# Redesigning a minibinder against a universal stress protein

The target is a universal stress protein from Lactobacillales.

Target sequence: MQHYQKILIAVDGSDQAEKAFKKAANVALRNKATLYIAHIIDMRAFQSVTSFDDEMADRATAVAKNTLTDYENYAKKLGVEDIQTVIEYGAPKTLIAKQLPTQYGIDLVMMGATGLNAVERLLIGSVSEYVIRHAPCDVLVVRTDLDNTTPSA

Starting binder sequence: QKSFSEKIANRILKSLAYEMMDFFEEEGNKKEEKEIEDLLEKKSSKEELYNTFKRFVEEYPELKEFEEILKNIKQ

The predicted pose of the binder on its target:
Amino acid sequence: MQHYQKILIAVDGSDQAEKAFKKAANVALRNKATLYIAHIIDMRAFQSVTSFDDEMADRATAVAKNTLTDYENYAKKLGVEDIQTVIEYGAPKTLIAKQLPTQYGIDLVMMGATGLNAVERLLIGSVSEYVIRHAPCDVLVVRTDLDNTTPSA
Amino acid sequence: QKSFSEKIANRILKSLAYEMMDFFEEEGNKKEEKEIEDLLEKKSSKEELYNTFKRFVEEYPELKEFEEILKNIKQ
Repeated sequence: MQHYQKILIAVDGSDQAEKAFKKAANVALRNKATLYIAHIIDMRAFQSVTSFDDEMADRATAVAKNTLTDYENYAKKLGVEDIQTVIEYGAPKTLIAKQLPTQYGIDLVMMGATGLNAVERLLIGSVSEYVIRHAPCDVLVVRTDLDNTTPSA
Repeated sequence: QKSFSEKIANRILKSLAYEMMDFFEEEGNKKEEKEIEDLLEKKSSKEELYNTFKRFVEEYPELKEFEEILKNIKQ
């Protein structure tokens, strides 16, 4: 049976990311794993901004820190003992699939599916598709269109 | 005109390294892929990474999308 020690979840503050994160926190708790909560500031957002400077970078970092604080607090209350928050600048695909797993020794990447809708068809976004194909470890795609609060028998 | 701060420049260069290694791996350019891998393993300076990537952007049209990001790192 696979036991995960280092779990990566990328978050952006959306409802979909929140649902995927809550599952990742529970998986980390059950595995007694280190939970890496990452927020990625996409470097392509900077390409067309001629006035981007340290002040704008600091503001983007501050927003990322606020977002991560909420997730970190949730995981702490759930009982996850080892939580690492990560802010990175760059390309989401290779950061999530290659750079961060290599840097931290990630053995499970978790992510939400993108594009889910009421017709119950799973739509996988381009970042998720890339991660599934290229990650050097297991990938778990969280379905965010399901109600996971079914009462126990 | 503004450029990326030192901290952000280092993070962007590391991400560009992975983007370019991904491109070279898919194209079968093993020498270029290994060159970047070696630069990362040796913790090469910002200047060395910048100069290497600038050369690759000039040599490979598919990497030209990174030209403007690299301009923000110069200095």

All structures and outcomes here are computed predictions, not measurements, and real binding may differ.

## Trial 1: R11K

Arg11, on the binder's first helix, forms a salt bridge with the target's Glu88, lies against Tyr89 and hydrogen bonds to the Ile87 backbone. With R11K, the design is predicted to bind better and becomes the current lead.

Lysine keeps the salt bridge and the Tyr89 contact but gives up the hydrogen bond, while binder Lys2 leaves target Asp53. These contacts don't explain the gain.

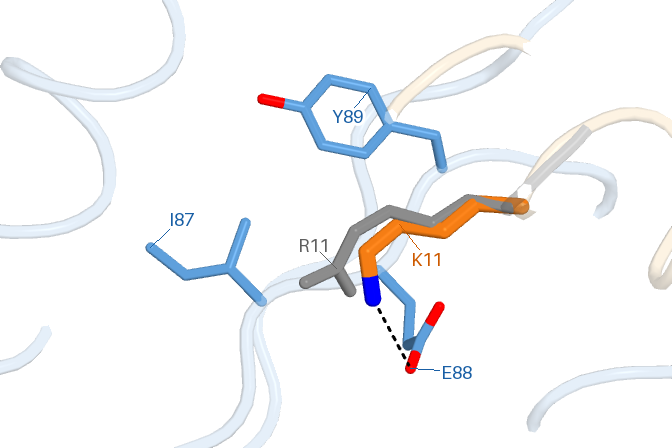
R11K beside target Ile87, Glu88 and Tyr89, with the old side chain in gray, the new one in orange and target residues in blue. Dashes in these pictures mark polar contacts in a single prediction; a bond that most other predictions lack is treated as absent in the text.

## Trial 2: E19R and E65M

Binder Glu19, on helix 1, rests against the target's Ala91 and Thr94 and hydrogen bonds to the threonine. Glu65, on helix 4, pairs with target Arg44 and makes a backbone hydrogen bond to Gln47. Replacing both makes predicted binding much weaker.

The binder can no longer be placed reliably. Losing these polar interactions is a plausible cause, though either change could be responsible.

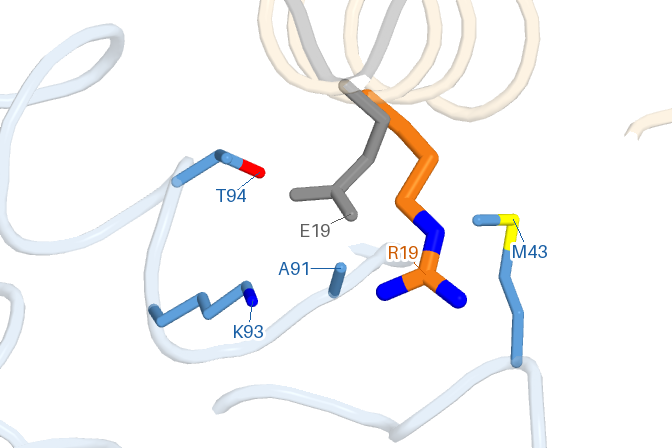
E19R with target Met43, Ala91, Lys93 and Thr94.

## Trial 3: E19L, E25F and E65N

The same glutamates change again, joined by binder Glu25, whose salt bridge links helix 1 to target Lys98. This variant is predicted to bind far worse than the current lead.

No dependable binding mode emerges. Leucine cannot hydrogen bond to target Thr94, nor can phenylalanine offer Lys98 a countercharge, so several losses may add up.

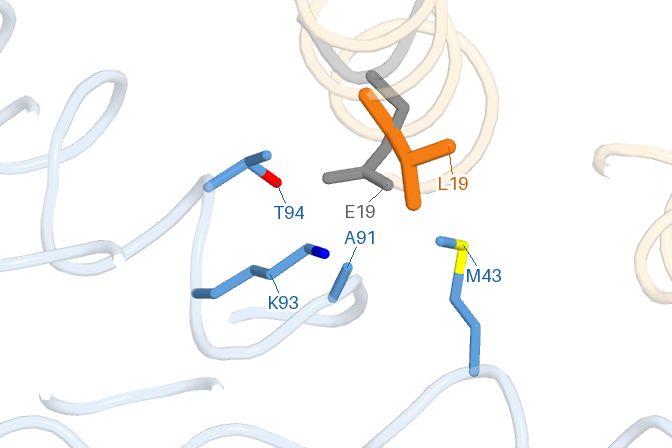
E19L near target Met43, Ala91, Lys93 and Thr94.

## Trial 4: E19Q

Here binder Glu19, the partner of target Ala91 and Thr94, changes alone to a neutral amide of similar shape. E19Q is predicted to diminish binding sharply.

Gln19 still touches Ala91 but loses Thr94, hydrogen bond included. Binder Ser15 also leaves target Gly90, and new contacts from binder Lys2 to Asp53 and binder Asp22 to Thr94 do not compensate. This suggests that a hydrogen bond to Thr94 matters more than simply touching it.

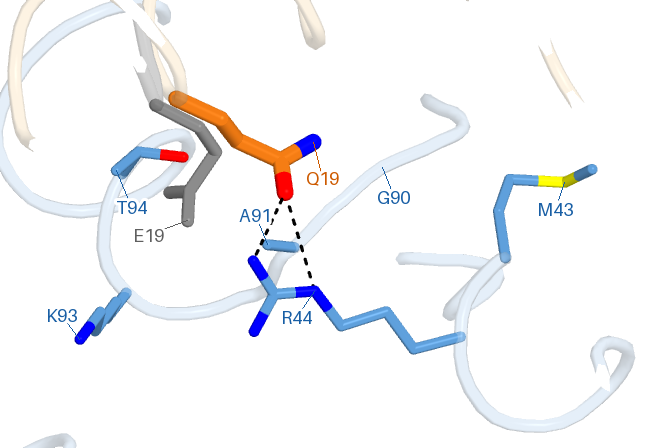
E19Q among target residues including Gly90, Ala91 and Thr94.

## Trial 5: S3P

Ser3 sits in the binder's N-terminal loop and has no lasting contact with the target. Predicted binding is weaker with S3P, so the current lead stands.

Proline finds no steady partner either. It may restrict the loop unfavorably, but the contacts offer no explanation.

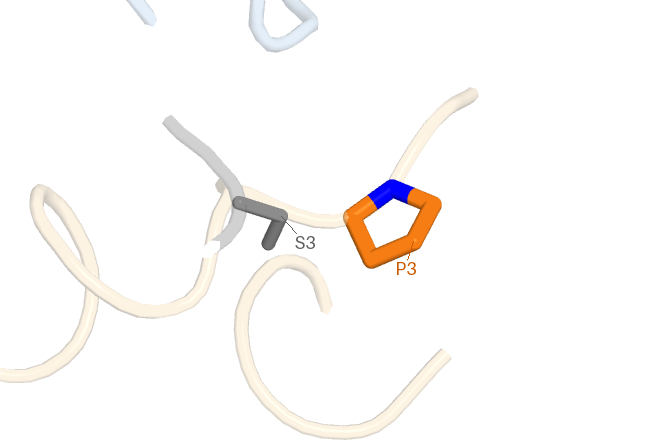
S3P, with the old binder laid onto the new pose and no target residue near enough to draw.

## Trial 6: I12S, L16F and F66M

These binder residues gather around the target's Met43. Leu16 on helix 1 and Phe66 on helix 4 press against it, while Ile12 only grazes it and target Tyr89. Together, the changes are predicted to diminish binding greatly.

The binder's position becomes uncertain. Making one side chain small and polar while reshaping two others probably disturbs the hydrophobic patch around Met43, or the packing between the binder's own helices.

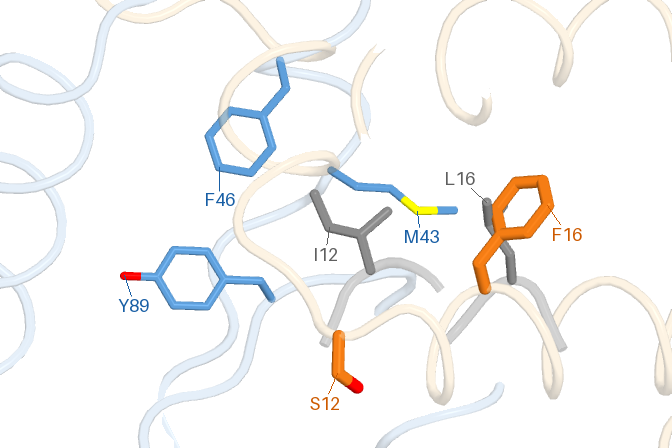
I12S and L16F, laid onto the earlier design's pose, with target Met43, Phe46 and Tyr89.

## Trial 7: I8S and S15A

On binder helix 1, Ile8 nestles against the target's Ala57 and Tyr89, while Ser15 lies over target Gly90 and hydrogen bonds to the Ala91 backbone. With both trimmed, the design is predicted to bind much worse.

There is no trustworthy complex to inspect. I8S removes hydrophobic surface and S15A removes a hydroxyl, and either might loosen the helix.

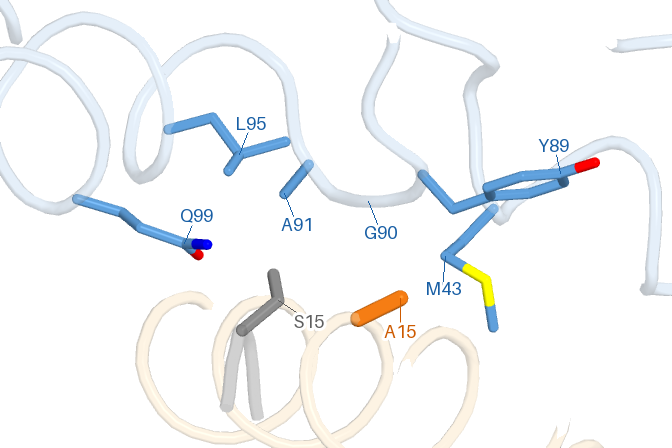
S15A facing target residues including Tyr89, Gly90 and Ala91.

## Trial 8: L49K

Leu49, on binder helix 3, does not steadily engage the target. L49K leaves predicted binding essentially unchanged and is not carried forward.

The lysine also stays out of the interface, which probably explains the tolerance. Binder Ile69 loses its contact with target Met43 at no evident cost.

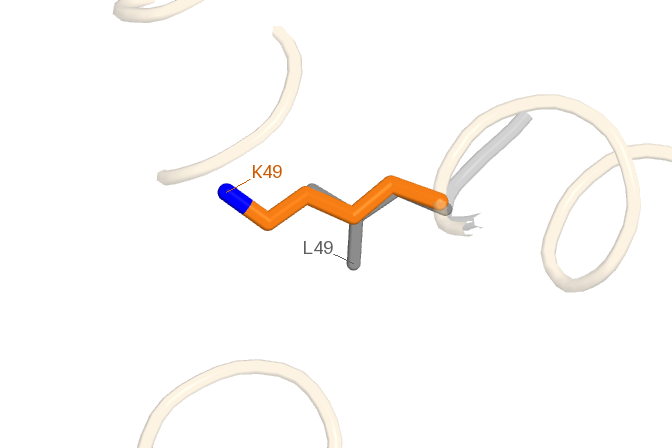
L49K, with no target residue close enough to show.

## Trial 9: S15Q and E19L

Binder Ser15 and Glu19 lie a helical turn apart and hydrogen bond to the target's Ala91 backbone and Thr94, respectively. Predicted binding is far weaker after this pair of changes.

The binder finds no well-defined placement. Leucine cannot replace the bond to Thr94, and glutamine may be too long for a position so near the target's backbone.

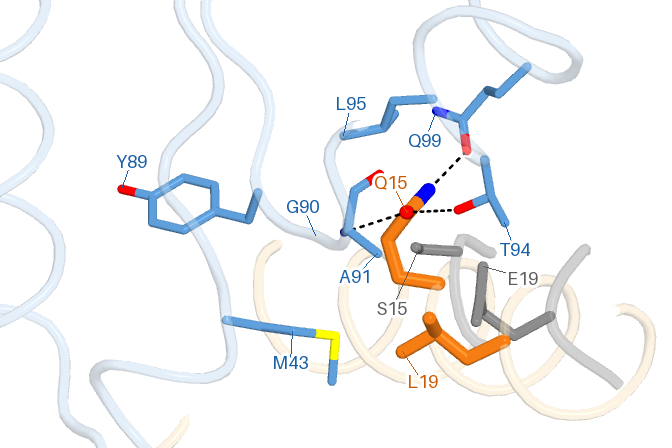
S15Q and E19L with target residues including Gly90, Ala91, Thr94 and Gln99.

## Trial 10: S15N and E19Q

The same binder pair, which covers target Gly90, Ala91 and Thr94, now becomes asparagine and glutamine. The design is predicted to bind better, and both changes enter the current lead.

Asn15 keeps serine's contacts, reaches target Leu95 and adds hydrogen bonds to Thr94 and Gln99. Binder Gln19 lies against Ala91 and Thr94. Elsewhere, binder Lys11 bonds to the Ile87 backbone and binder Phe4 meets Asp53 and Asp54, while binder Leu16 leaves Met43 and binder Glu65 loses its bond to Gln47.

Since E19Q alone is very costly in trial 4, S15N makes the difference. Its amide can both donate and accept hydrogen bonds, and it probably takes over the job of holding Thr94.

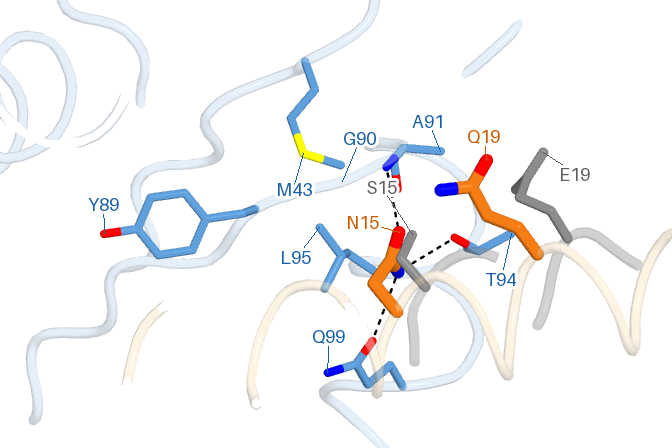
S15N and E19Q with target residues including Ala91, Thr94, Leu95 and Gln99.

## Trial 11: K11L and D22E

Binder Lys11 engages the target strand from Ile87 to Tyr89, including the charge of Glu88. Farther along helix 1, Asp22 forms a salt bridge with target Lys98 and both touches and hydrogen bonds to Tyr130. The two changes are predicted to diminish binding severely.

The resulting complex is too uncertain to read. Leucine forfeits the charge pair, and glutamate's extra methylene may misplace the carboxylate, but their effects cannot be separated.

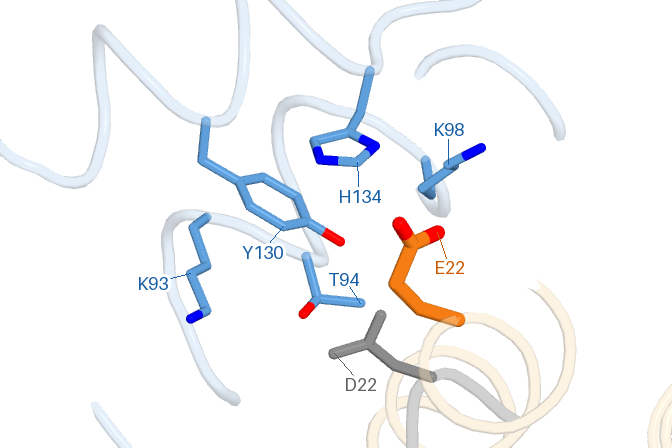
D22E near target residues including Thr94, Lys98 and Tyr130.

## Trial 12: N15L

Binder Asn15 sits against target Gly90 and Leu95, hydrogen bonding to Thr94, Gln99 and the Ala91 backbone. With the similarly sized leucine, predicted binding is much weaker.

No reliable pose remains. A nonpolar side chain would leave those target groups without their partner, so filling the space is apparently not enough.

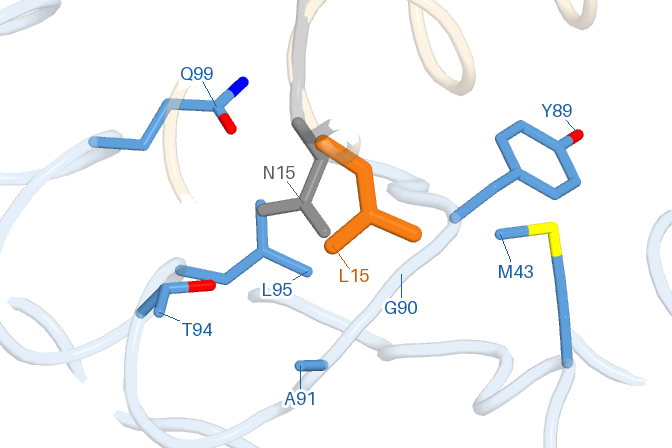
N15L, laid onto the earlier design's pose, with target residues including Ala91, Thr94 and Gln99.

## Trial 13: S3P, E26K and K42N

In the current lead, Ser3 just brushes target Asp54, while Glu26 on helix 1 and Lys42 on helix 2 have no persistent target partners. The combination is predicted to boost binding, and all three changes are kept.

The replaced positions engage the target no more than before. However, binder Gln1 gains a hydrogen bond to target Ser51, and binder Lys2 bonds backbone to backbone with Asp54. Proline might now steady the loop, but it is unfavorable alone in trial 5, and the two charge changes could also contribute.

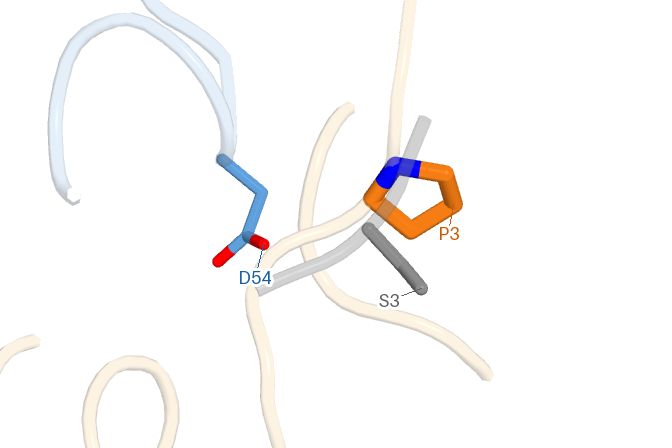
S3P beside target Asp54.

## Trial 14: N15F

This change puts an aromatic ring in place of binder Asn15, the hydrogen-bonding partner of target Ala91, Thr94 and Gln99. The variant is predicted to bind far worse.

Its placement on the target is unresolved. Like leucine, phenylalanine cannot make the side-chain hydrogen bonds, and its bulk may also crowd the target loop at Gly90.

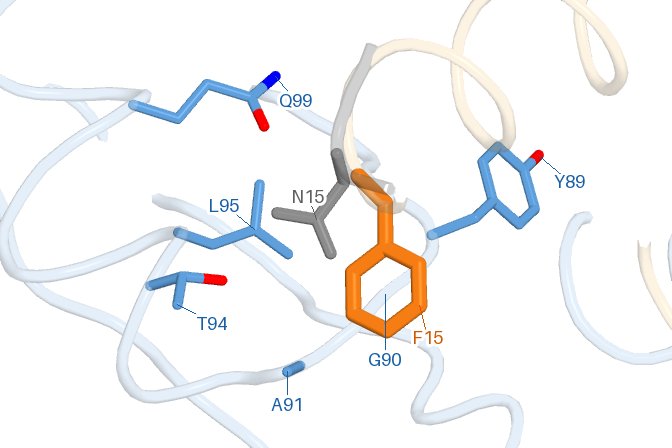
N15F, laid onto the earlier design's pose, with target residues including Gly90, Ala91, Thr94 and Gln99.

## Trial 15: S5D

Ser5, in the binder's N-terminal loop, hydrogen bonds through its backbone to target Asp54. Predicted binding is about the same with S5D, and the current lead keeps serine.

The bond survives, presumably because it needs no particular side chain. The new carboxylate lies near the like charges of target Asp54 and Asp58, with little apparent penalty.

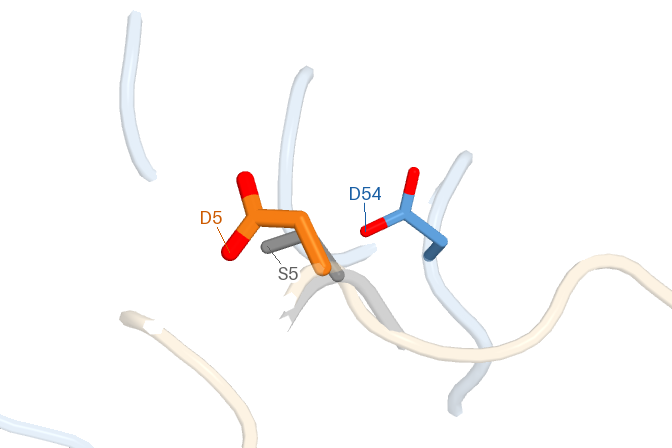
S5D next to target Asp54.

## Trial 16: K2H and Q19Y

Binder Lys2 lies against target Asp54, with their backbones hydrogen bonded, and binder Gln19 now touches only Ala91. Changing both makes predicted binding much weaker.

His2 retains the backbone bond and meets target Asp53, while Tyr19 covers target Ala91 and Thr94. Binder Glu65 and Phe66 even gain contacts with Gln47 and Arg44, respectively. The contacts don't account for the drop, though losing a positive charge near the target's aspartates or fitting a large ring at binder position 19 might.

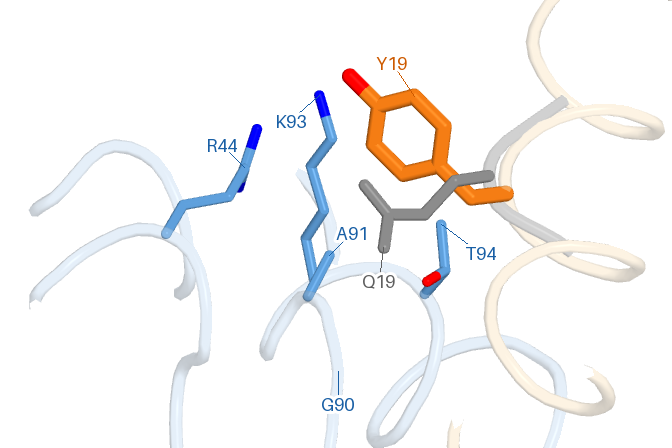
Q19Y among target residues including Arg44, Ala91 and Thr94.

## Trial 17: Q1A, P3E and E25R

On the binder, Gln1 hydrogen bonds to target Ser51, Pro3 skims target Asp54, and Glu25 pairs with target Lys98. This variant is predicted to bind much worse than the current lead.

Ala1 and Glu3 make only glancing contact with Asp54, and both the Ser51 bond and binder Lys2's backbone bond disappear. Arg25 places a positive charge beside Lys98, which also loses its salt bridge to binder Asp22. Repulsion and a loosened N-terminus may both contribute.

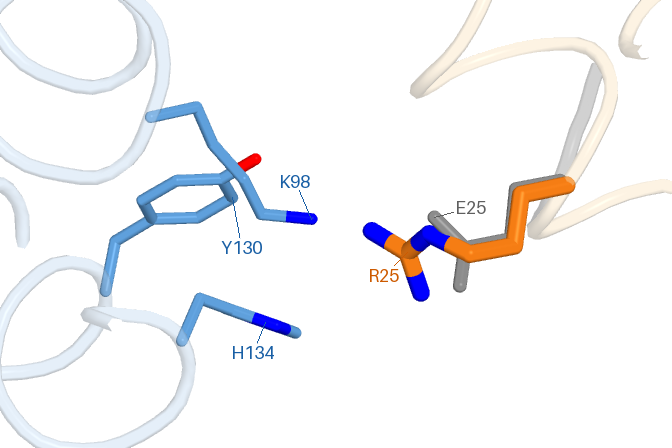
E25R with target Lys98, Tyr130 and His134.

## The final design

The best design comes from trial 13. It carries S3P, R11K, S15N, E19Q, E26K and K42N, and is predicted to bind far better than the starting binder, with a confidently modelled interface.

Final binder sequence: QKPFSEKIANKILKNLAYQMMDFFEKEGNKKEEKEIEDLLENKSSKEELYNTFKRFVEEYPELKEFEEILKNIKQ

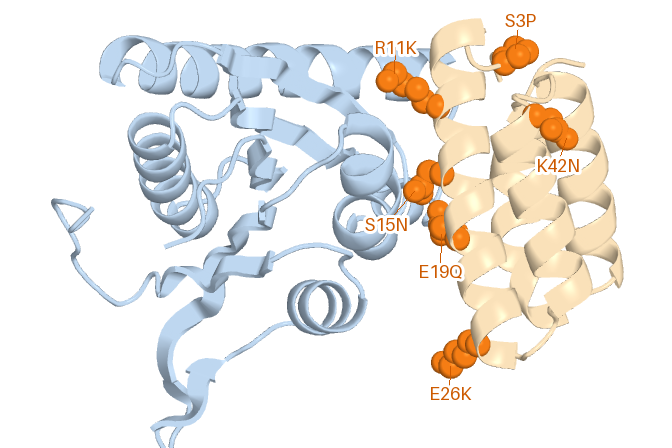
The final complex, with the target in pale blue, the binder in pale orange and side chains that differ from the start as orange spheres.

## What this target wants from a binder

The predictions favor an interface carried by binder helix 1, with a compact polar residue at position 15. Asparagine does best among those tried, linking the target's Ala91 backbone, Thr94 and Gln99. Thr94 appears to need a hydrogen-bonding partner, supplied by binder Glu19 or Asn15, so glutamine at 19 is favored only alongside that asparagine.

Complementary charges flank this center: lysine at binder position 11 faces Glu88, and binder Asp22 and Glu25 face Lys98, with Asp22 also holding target Tyr130. The favored design keeps hydrophobic side chains at binder positions 4, 8, 12 and 69, against the target's Met43, Phe52, Ala57 and Tyr89, while its N-terminal loop hydrogen bonds to Ser51 and Asp54. Support for most of these features comes from modelled contacts or combined changes, so their individual weights are uncertain.

The predictions argue most directly against large nonpolar residues at binder position 15 and against leaving target Thr94 without a hydrogen bond. More tentatively, they disfavor leucine, arginine or tyrosine at binder position 19, serine in place of the interface isoleucines, and a positive charge beside target Lys98.